The target is a PilZ domain-containing protein from Planctomycetota, possibly a single domain of it: MALFFRRKAIMISFEKRKYKRIDSNTRLELYFDDTLFKAEVINLSLSGICCKTIARYNYLPDKILNFDLFIPINNETYLIKSHGLIVRETYSAGICFLAIYYNGLINDQSKDILKRYIFA

The starting design, a 63-residue minibinder with three helices, is: MSEEEYERKVELQDEIIRAAARVSRRNPDEEFADEMMEFMDAVVDVDDLDDLEEVLEELEDLL

Backbone model:
């Protein structure tokens, strides 16, 4: 079962995690079918977000979620509006934990904001 | 690479990333999701169309 993935993963993922991930508890707003859900970031990188929310939903495969991410830099708050893919969804004690992937989906301006935040 | 090849590459990478996300959601283990995100990051840097097509086909077989 995993033989192909092992072969391709070995060729592609010889390196450790490509993008630095930092702990953060910044404000995040998620949109599923135009419904707003408030979330809190747990950590993030240039490629993805781990977050938590109390909302529960049945997600269809391939569901793209829109999000507003609020990034504080030097007493200013920058807004990143983008979309991403849910790659993990787990539930614990009434809390939904999401991993959201957005590499290749965020625009250059948003990436620059994230770079300033992560590498500040 | 030609513009047509570049557009096909981006198309394949997007399809692979979406398929990988679907596979990842079926097994919501945290370590597996981290490995899948690392795989997805690596795919963004793959330029060989034959490699991309082979990877997509194998992911689709898992779905």
């Amino acid at each position: 079962m995993a033989l192909f993935f092992r072969r391709k993963a070995i060729m592609i993922s010889f390196e450790k995690r490509k993008y630095k991930r930092i702990d953060s508890n910044t404000r995040l707003e998620l949109y599923f079918d135009d419904t707003l859900f408030k979330a809190e970031v747990i950590n993030l990188s240039l490629s993805g977000i781990c977050c938590k929310t109390i909302a529960r939903y049945n997600y269809l495969p391939d569901k793209i979620l829109n999000f507003d991410l609020f990034i504080p830099i030097n007493n200013e708050t920058y807004l990143i509006k983008s979309h991403g893919l849910i790659v993990r969804e787990t539930y614990s004690a009434g809390i939904c934990f999401l991993a959201i992937y957005y590499n290749g989906l965020i625009n250059d301006q948003s990436k620059d904001i994230l770079k300033r935040y992560i590498f500040a | 690479m030609s513009e047509e090849e570049y557009e096909r590459k981006v198309e394949l990478q997007d399809e692979i990333i979406r398929a990988a996300a679907r596979v990842s959601r079926r097994n919501p283990d945290e370590e597996f999701a981290d490995e899948m995100m690392e795989f997805m990051d690596a795919v963004v840097d793959v330029d060989d169309l034959d490699d991309l097509e082979e990877v997509l086909e194998e992911l689709e077989d898992l779905l």

Binder helix 1 lies against target strand residues L85 to V87. Helix 2 covers the target's V87, R88 and Y101, reaches its helical F5, and meets its basic loop residues R17, K18 and R21 with acidic side chains. Helix 3 forms salt bridges to target R7 and K8. All structures and binding outcomes here are computed, not measured.

## Mutant 1: R18A

The predicted effect of R18A is that binding gets neither stronger nor weaker. In binder helix 1, R18 rests against target L85, which alanine only grazes. Elsewhere, binder R25 gains a salt bridge to target D62, while binder M40 loses a backbone hydrogen bond to target Y101. The long side chain seems dispensable, and the starting design remains the running best.

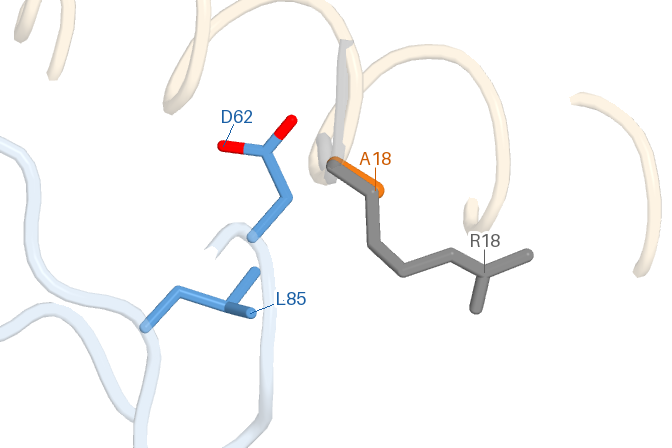
R18A beside target D62 and L85, with the old side chain gray, the new one orange and target residues blue. Throughout, dashed lines are the polar contacts of just the one model drawn; some don't hold up in repeat predictions, and the text doesn't count them.

## Mutant 2: I17F, M37Q, D41V

Adding I17F, M37Q and D41V is expected to make binding far weaker. All three original residues touch target Y101, and D41 also hydrogen-bonds to target N103. The mutant cannot be placed reliably. Valine's inability to form side-chain hydrogen bonds may matter, but no single change can be blamed.

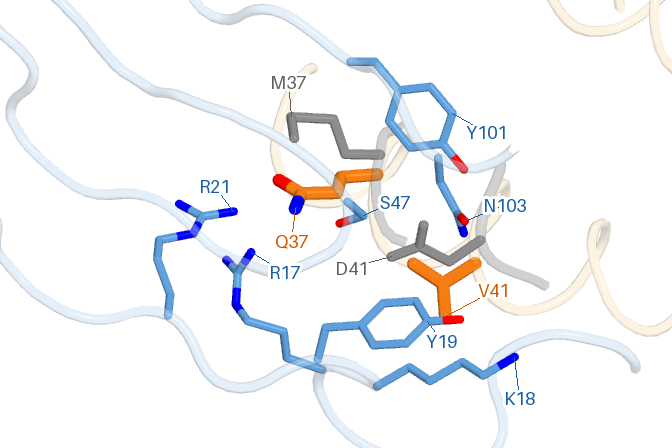
D41V and M37Q, laid onto the earlier pose, near target Y19, Y101 and N103.

## Mutant 3: M37F

The M37F substitution is predicted to be neutral for affinity. On binder helix 2, phenylalanine keeps methionine's contacts with target V87 and Y101 and adds G48, A99 and I100. There appears to be room for a ring, but the extra contact brings no evident gain, so methionine stays.

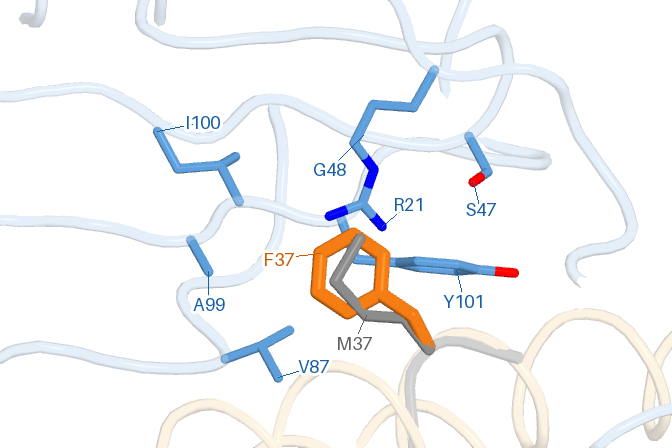
M37F among target G48, V87, A99, I100 and Y101.

## Mutant 4: F39V

With F39V, the binder is expected to bind more weakly than the running best. F39, in binder helix 2, lies against target F5, and the valine mutant has no dependable pose. A small branched side chain probably cannot replace the contact between two aromatic rings.

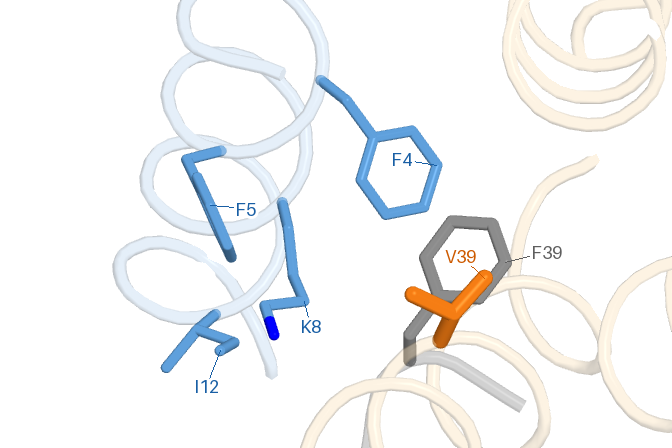
F39V near target F4, F5, K8 and I12.

## Mutant 5: F39I

With F39I in place, the modelled binder plausibly binds worse. Isoleucine is larger than valine, yet the contact with target F5 again gives way to an uncertain placement. This suggests that the ring's shape or reach matters beyond its hydrophobicity.

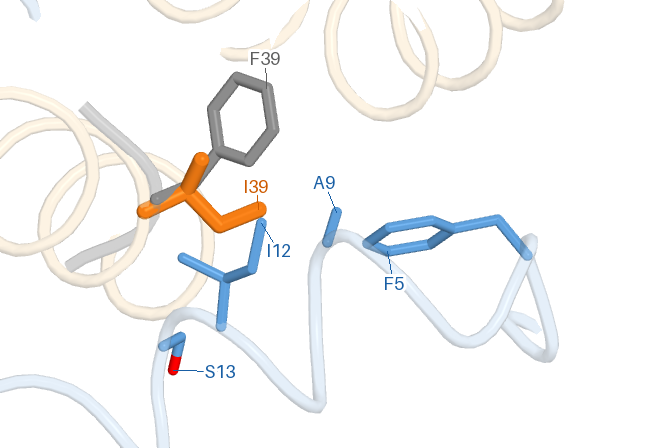
F39I near target F5, A9, I12 and S13.

## Mutant 6: E54F

E54F is predicted to leave binding about where it is. Binder helix 3 loses its salt bridge to target K8, and phenylalanine finds no lasting contact in return. That charge pair seems to contribute little. The change is not kept.

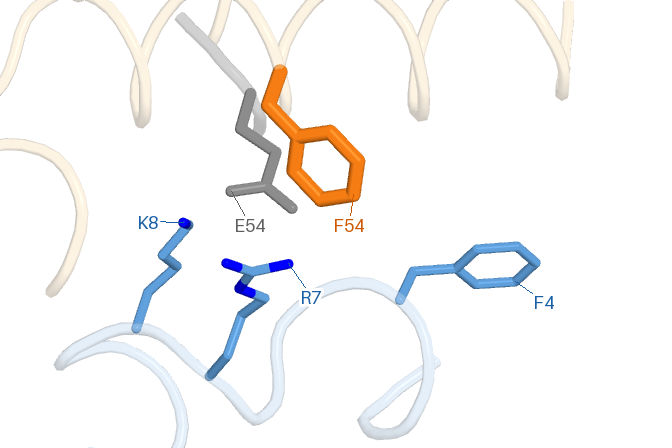
E54F beside target F4, R7 and K8.

## Mutant 7: S24W

Adding S24W is predicted to make binding much weaker. S24, in binder helix 1, sits against target V87 and hydrogen-bonds to its backbone. With tryptophan, no clear binding arrangement emerges. The likely reason is that it removes the hydroxyl and puts a bulky ring where helix and strand come close.

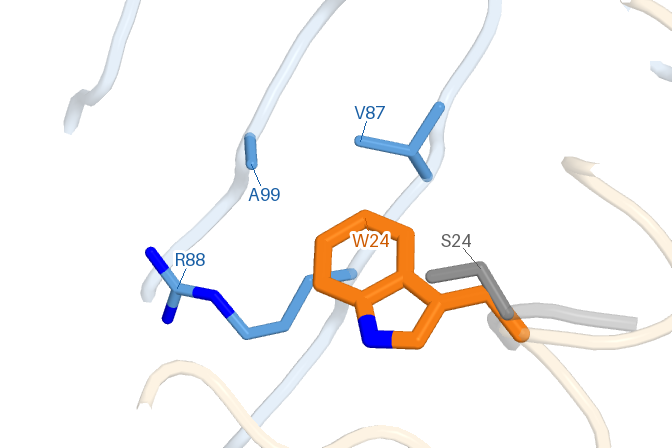
S24W, laid onto the earlier pose, with target V87, R88 and A99.

## Mutant 8: D45E

The D45E substitution has essentially no effect on computed affinity. In binder helix 2, aspartate forms a salt bridge with target K18, whereas the longer glutamate leans on target R17. Binder D34 also loses its bridge to target R21, while binder F32 gains contact with target M1. The basic loop apparently tolerates some rearrangement, and D45 stays.

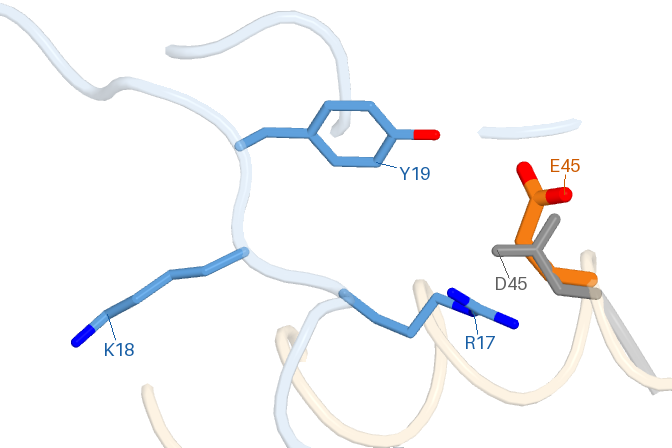
D45E beside target R17, K18 and Y19.

## Mutant 9: R25Y, F39L, L62M

Carrying R25Y, F39L and L62M, the binder is predicted to bind more weakly than the running best. Binder R25 hydrogen-bonds to the backbone of target I86, binder F39 meets target F5, and binder L62 has no stable target partner. The mutant's pose is uncertain. The loss fits the other F39 replacements, although the accompanying changes could contribute.

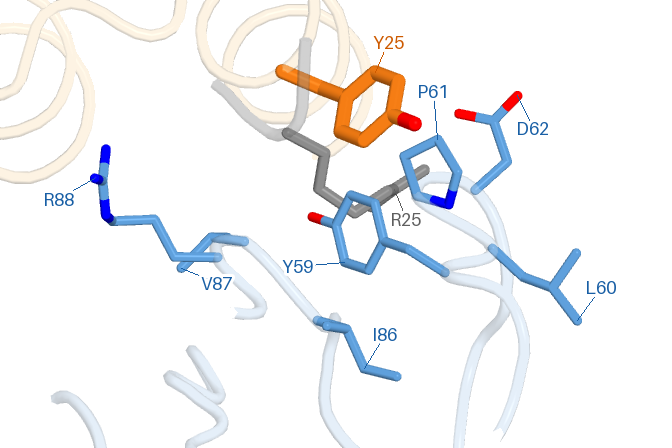
R25Y near target D62, I86, V87 and R88.

## Mutant 10: R22Y, D29N, D41T

With R22Y, D29N and D41T in place, the binder is expected to bind far worse. Binder R22 makes no consistent contact and D29 only brushes target R88, but D41 engages target Y19, Y101 and N103. That makes D41T the natural suspect, though three changes and an unresolved pose leave the cause open.

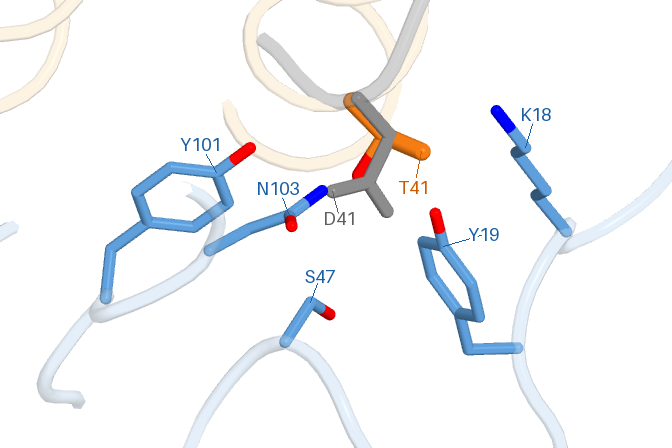
D41T, laid onto the earlier pose, near target Y19, S47, Y101 and N103.

## Mutant 11: M40W

The predicted effect of M40W is that binding gets weaker. M40, in binder helix 2, nestles against target V87 and Y101 and makes a backbone hydrogen bond to the latter. The mutant does not dock convincingly, perhaps because a rigid indole cannot fit where flexible methionine does.

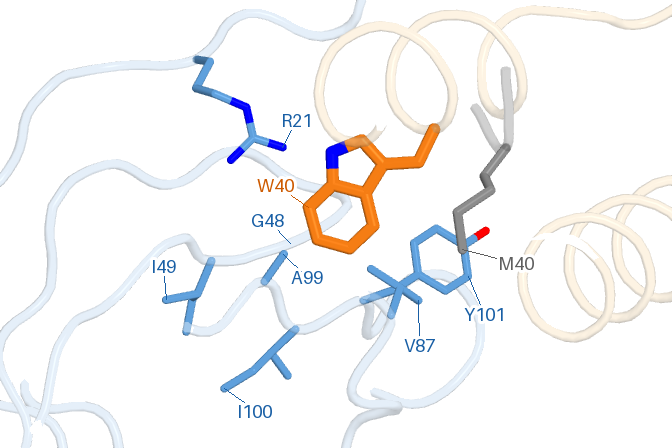
M40W among target V87, A99, I100 and Y101.

## Mutant 12: F39E, M40I, L59Y

Adding F39E, M40I and L59Y is expected to weaken binding greatly. The first puts a charge where the binder meets target F5, and the second puts a branched side chain by target V87 and Y101. Binder L59, in helix 3, has no regular target contact. No trustworthy pose results, possibly because two hydrophobic contacts are disturbed together. The starting design is still the running best.

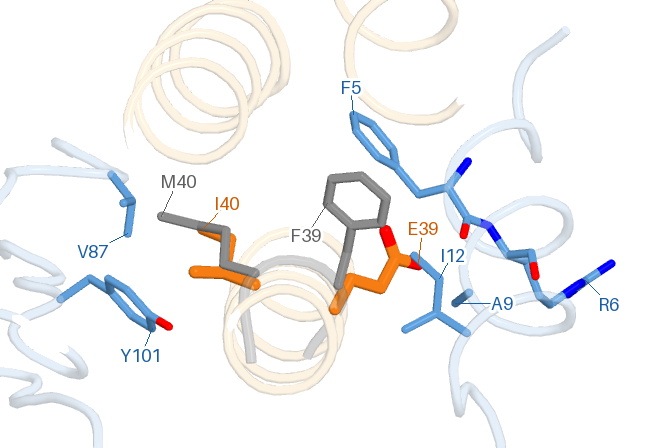
F39E and M40I with target F5, V87 and Y101.

## Mutant 13: D29T

The D29T substitution greatly enhances predicted affinity. This binder loop residue only skims target R88, before and after, so the contacts do not explain the gain. Threonine might favor a loop shape that positions helices 1 and 2 better, but that is conjecture. D29T is carried into the running best.

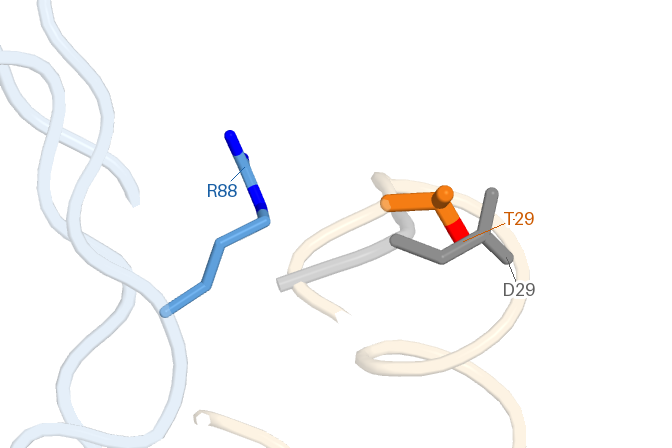
D29T beside target R88.

## Mutant 14: I17Y

With I17Y, the binder is expected to bind about as strongly as the running best. In binder helix 1, isoleucine touches target Y101, while tyrosine reaches target G104 and L105 instead. Binder M37 gains contact with target S47 and A99, but binder A21 leaves target L85 and binder D41 loses its packing against target Y101. These shifts may cancel, and I17 stays.

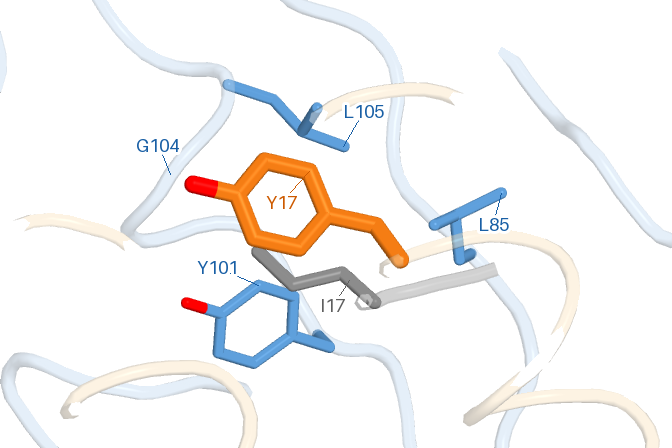
I17Y near target L85, Y101, G104 and L105.

## Mutant 15: F32M

With F32M in place, the modelled binder plausibly binds better. F32, in binder helix 2, rests on target M1, which methionine scarcely reaches. Meanwhile, binder P28 gains a backbone hydrogen bond to target R88, so the flexible side chain may let the neighboring loop settle. F32M joins D29T in the running best.

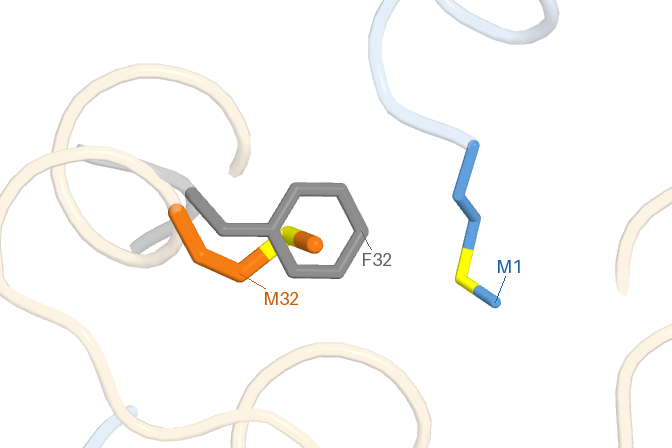
F32M beside target M1.

## Mutant 16: E35L

The predicted effect of E35L is that binding gets weaker. E35, in binder helix 2, has no persistent target contact, and leucine makes only a glancing one with target M1. The contacts offer little explanation, though losing an acid near a basic target surface could be unfavorable. The change is dropped.

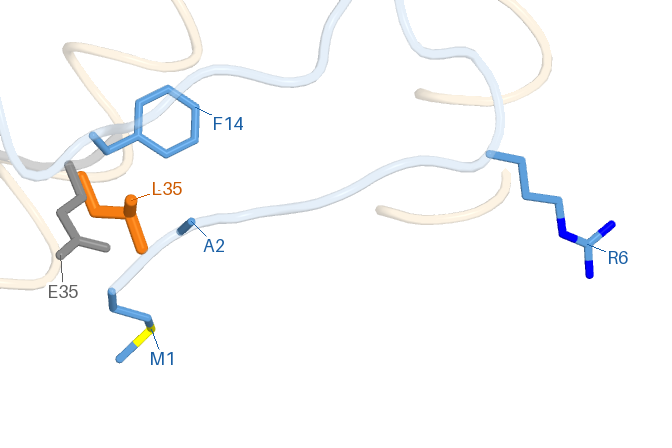
E35L near target M1, A2, R6 and F14.

## Mutant 17: A33S, D41N, D51E

Adding A33S, D41N and D51E is expected to make binding tighter. In binder helix 2, S33 keeps alanine's contact with target R88 and adds a hydrogen bond to it. Binder N41, similar in shape to aspartate, still touches target Y19 and hydrogen-bonds to Y101 and N103, though the running best's bond to S47 is lost. Position 51, in helix 3, has no steady partner either way.

Binder E38 gains a hydrogen bond to the backbone of target K18, binder M40 gains a backbone bond to target Y101, and binder P28 loses its bond to target R88. The revised hydrogen bonding may explain the gain, but no change is tested alone. All three are kept.

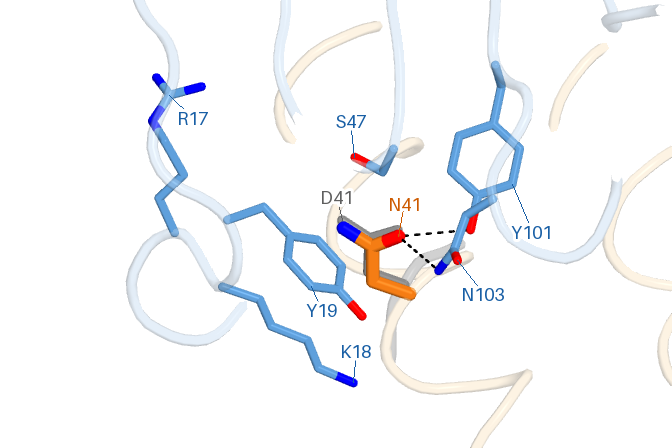
D41N among target Y19, S47, Y101 and N103.

## The final design

The overall best carries D29T, F32M, A33S, D41N and D51E, and is predicted to bind far better than the start, with a confidently modelled interface.

Its sequence is: MSEEEYERKVELQDEIIRAAARVSRRNPTEEMSDEMMEFMNAVVDVDDLDELEEVLEELEDLL

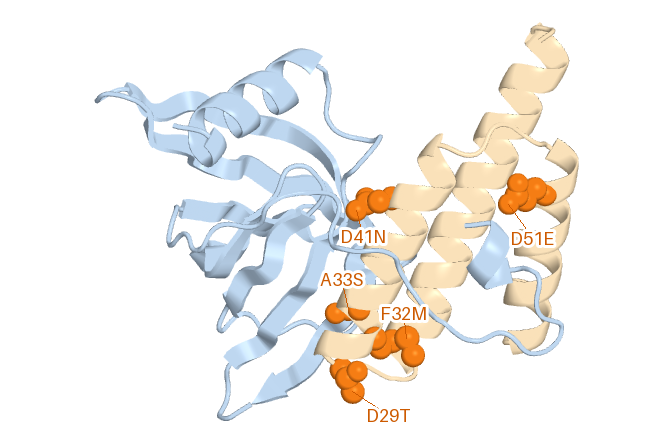
The final complex, with the target pale blue, the binder pale orange and side chains that differ from the start as orange spheres.

## What this target wants

The predictions favor a binder that hydrogen-bonds to the backbone of target I86 and V87, here through R25 and a small S24. They favor hydrophobic cover over target V87 and Y101, with methionine or phenylalanine at binder position 37 and methionine at 40, and phenylalanine at 39 against target F5. Binder position 41 suits aspartate or asparagine, which bond to target Y101 and N103. Acidic binder residues 34, 38 and 45 complement the basic loop, though individual salt bridges seem expendable.

Around the start of binder helix 2, the predictions favor threonine at 29, methionine at 32 and, as part of a combined change, serine at 33. They disfavor tryptophan at 24 or 40, branched aliphatic residues at 39, leucine at 35, and the combinations containing valine or threonine at 41. The changes tried alone at 17, 18 and 54 make little predicted difference.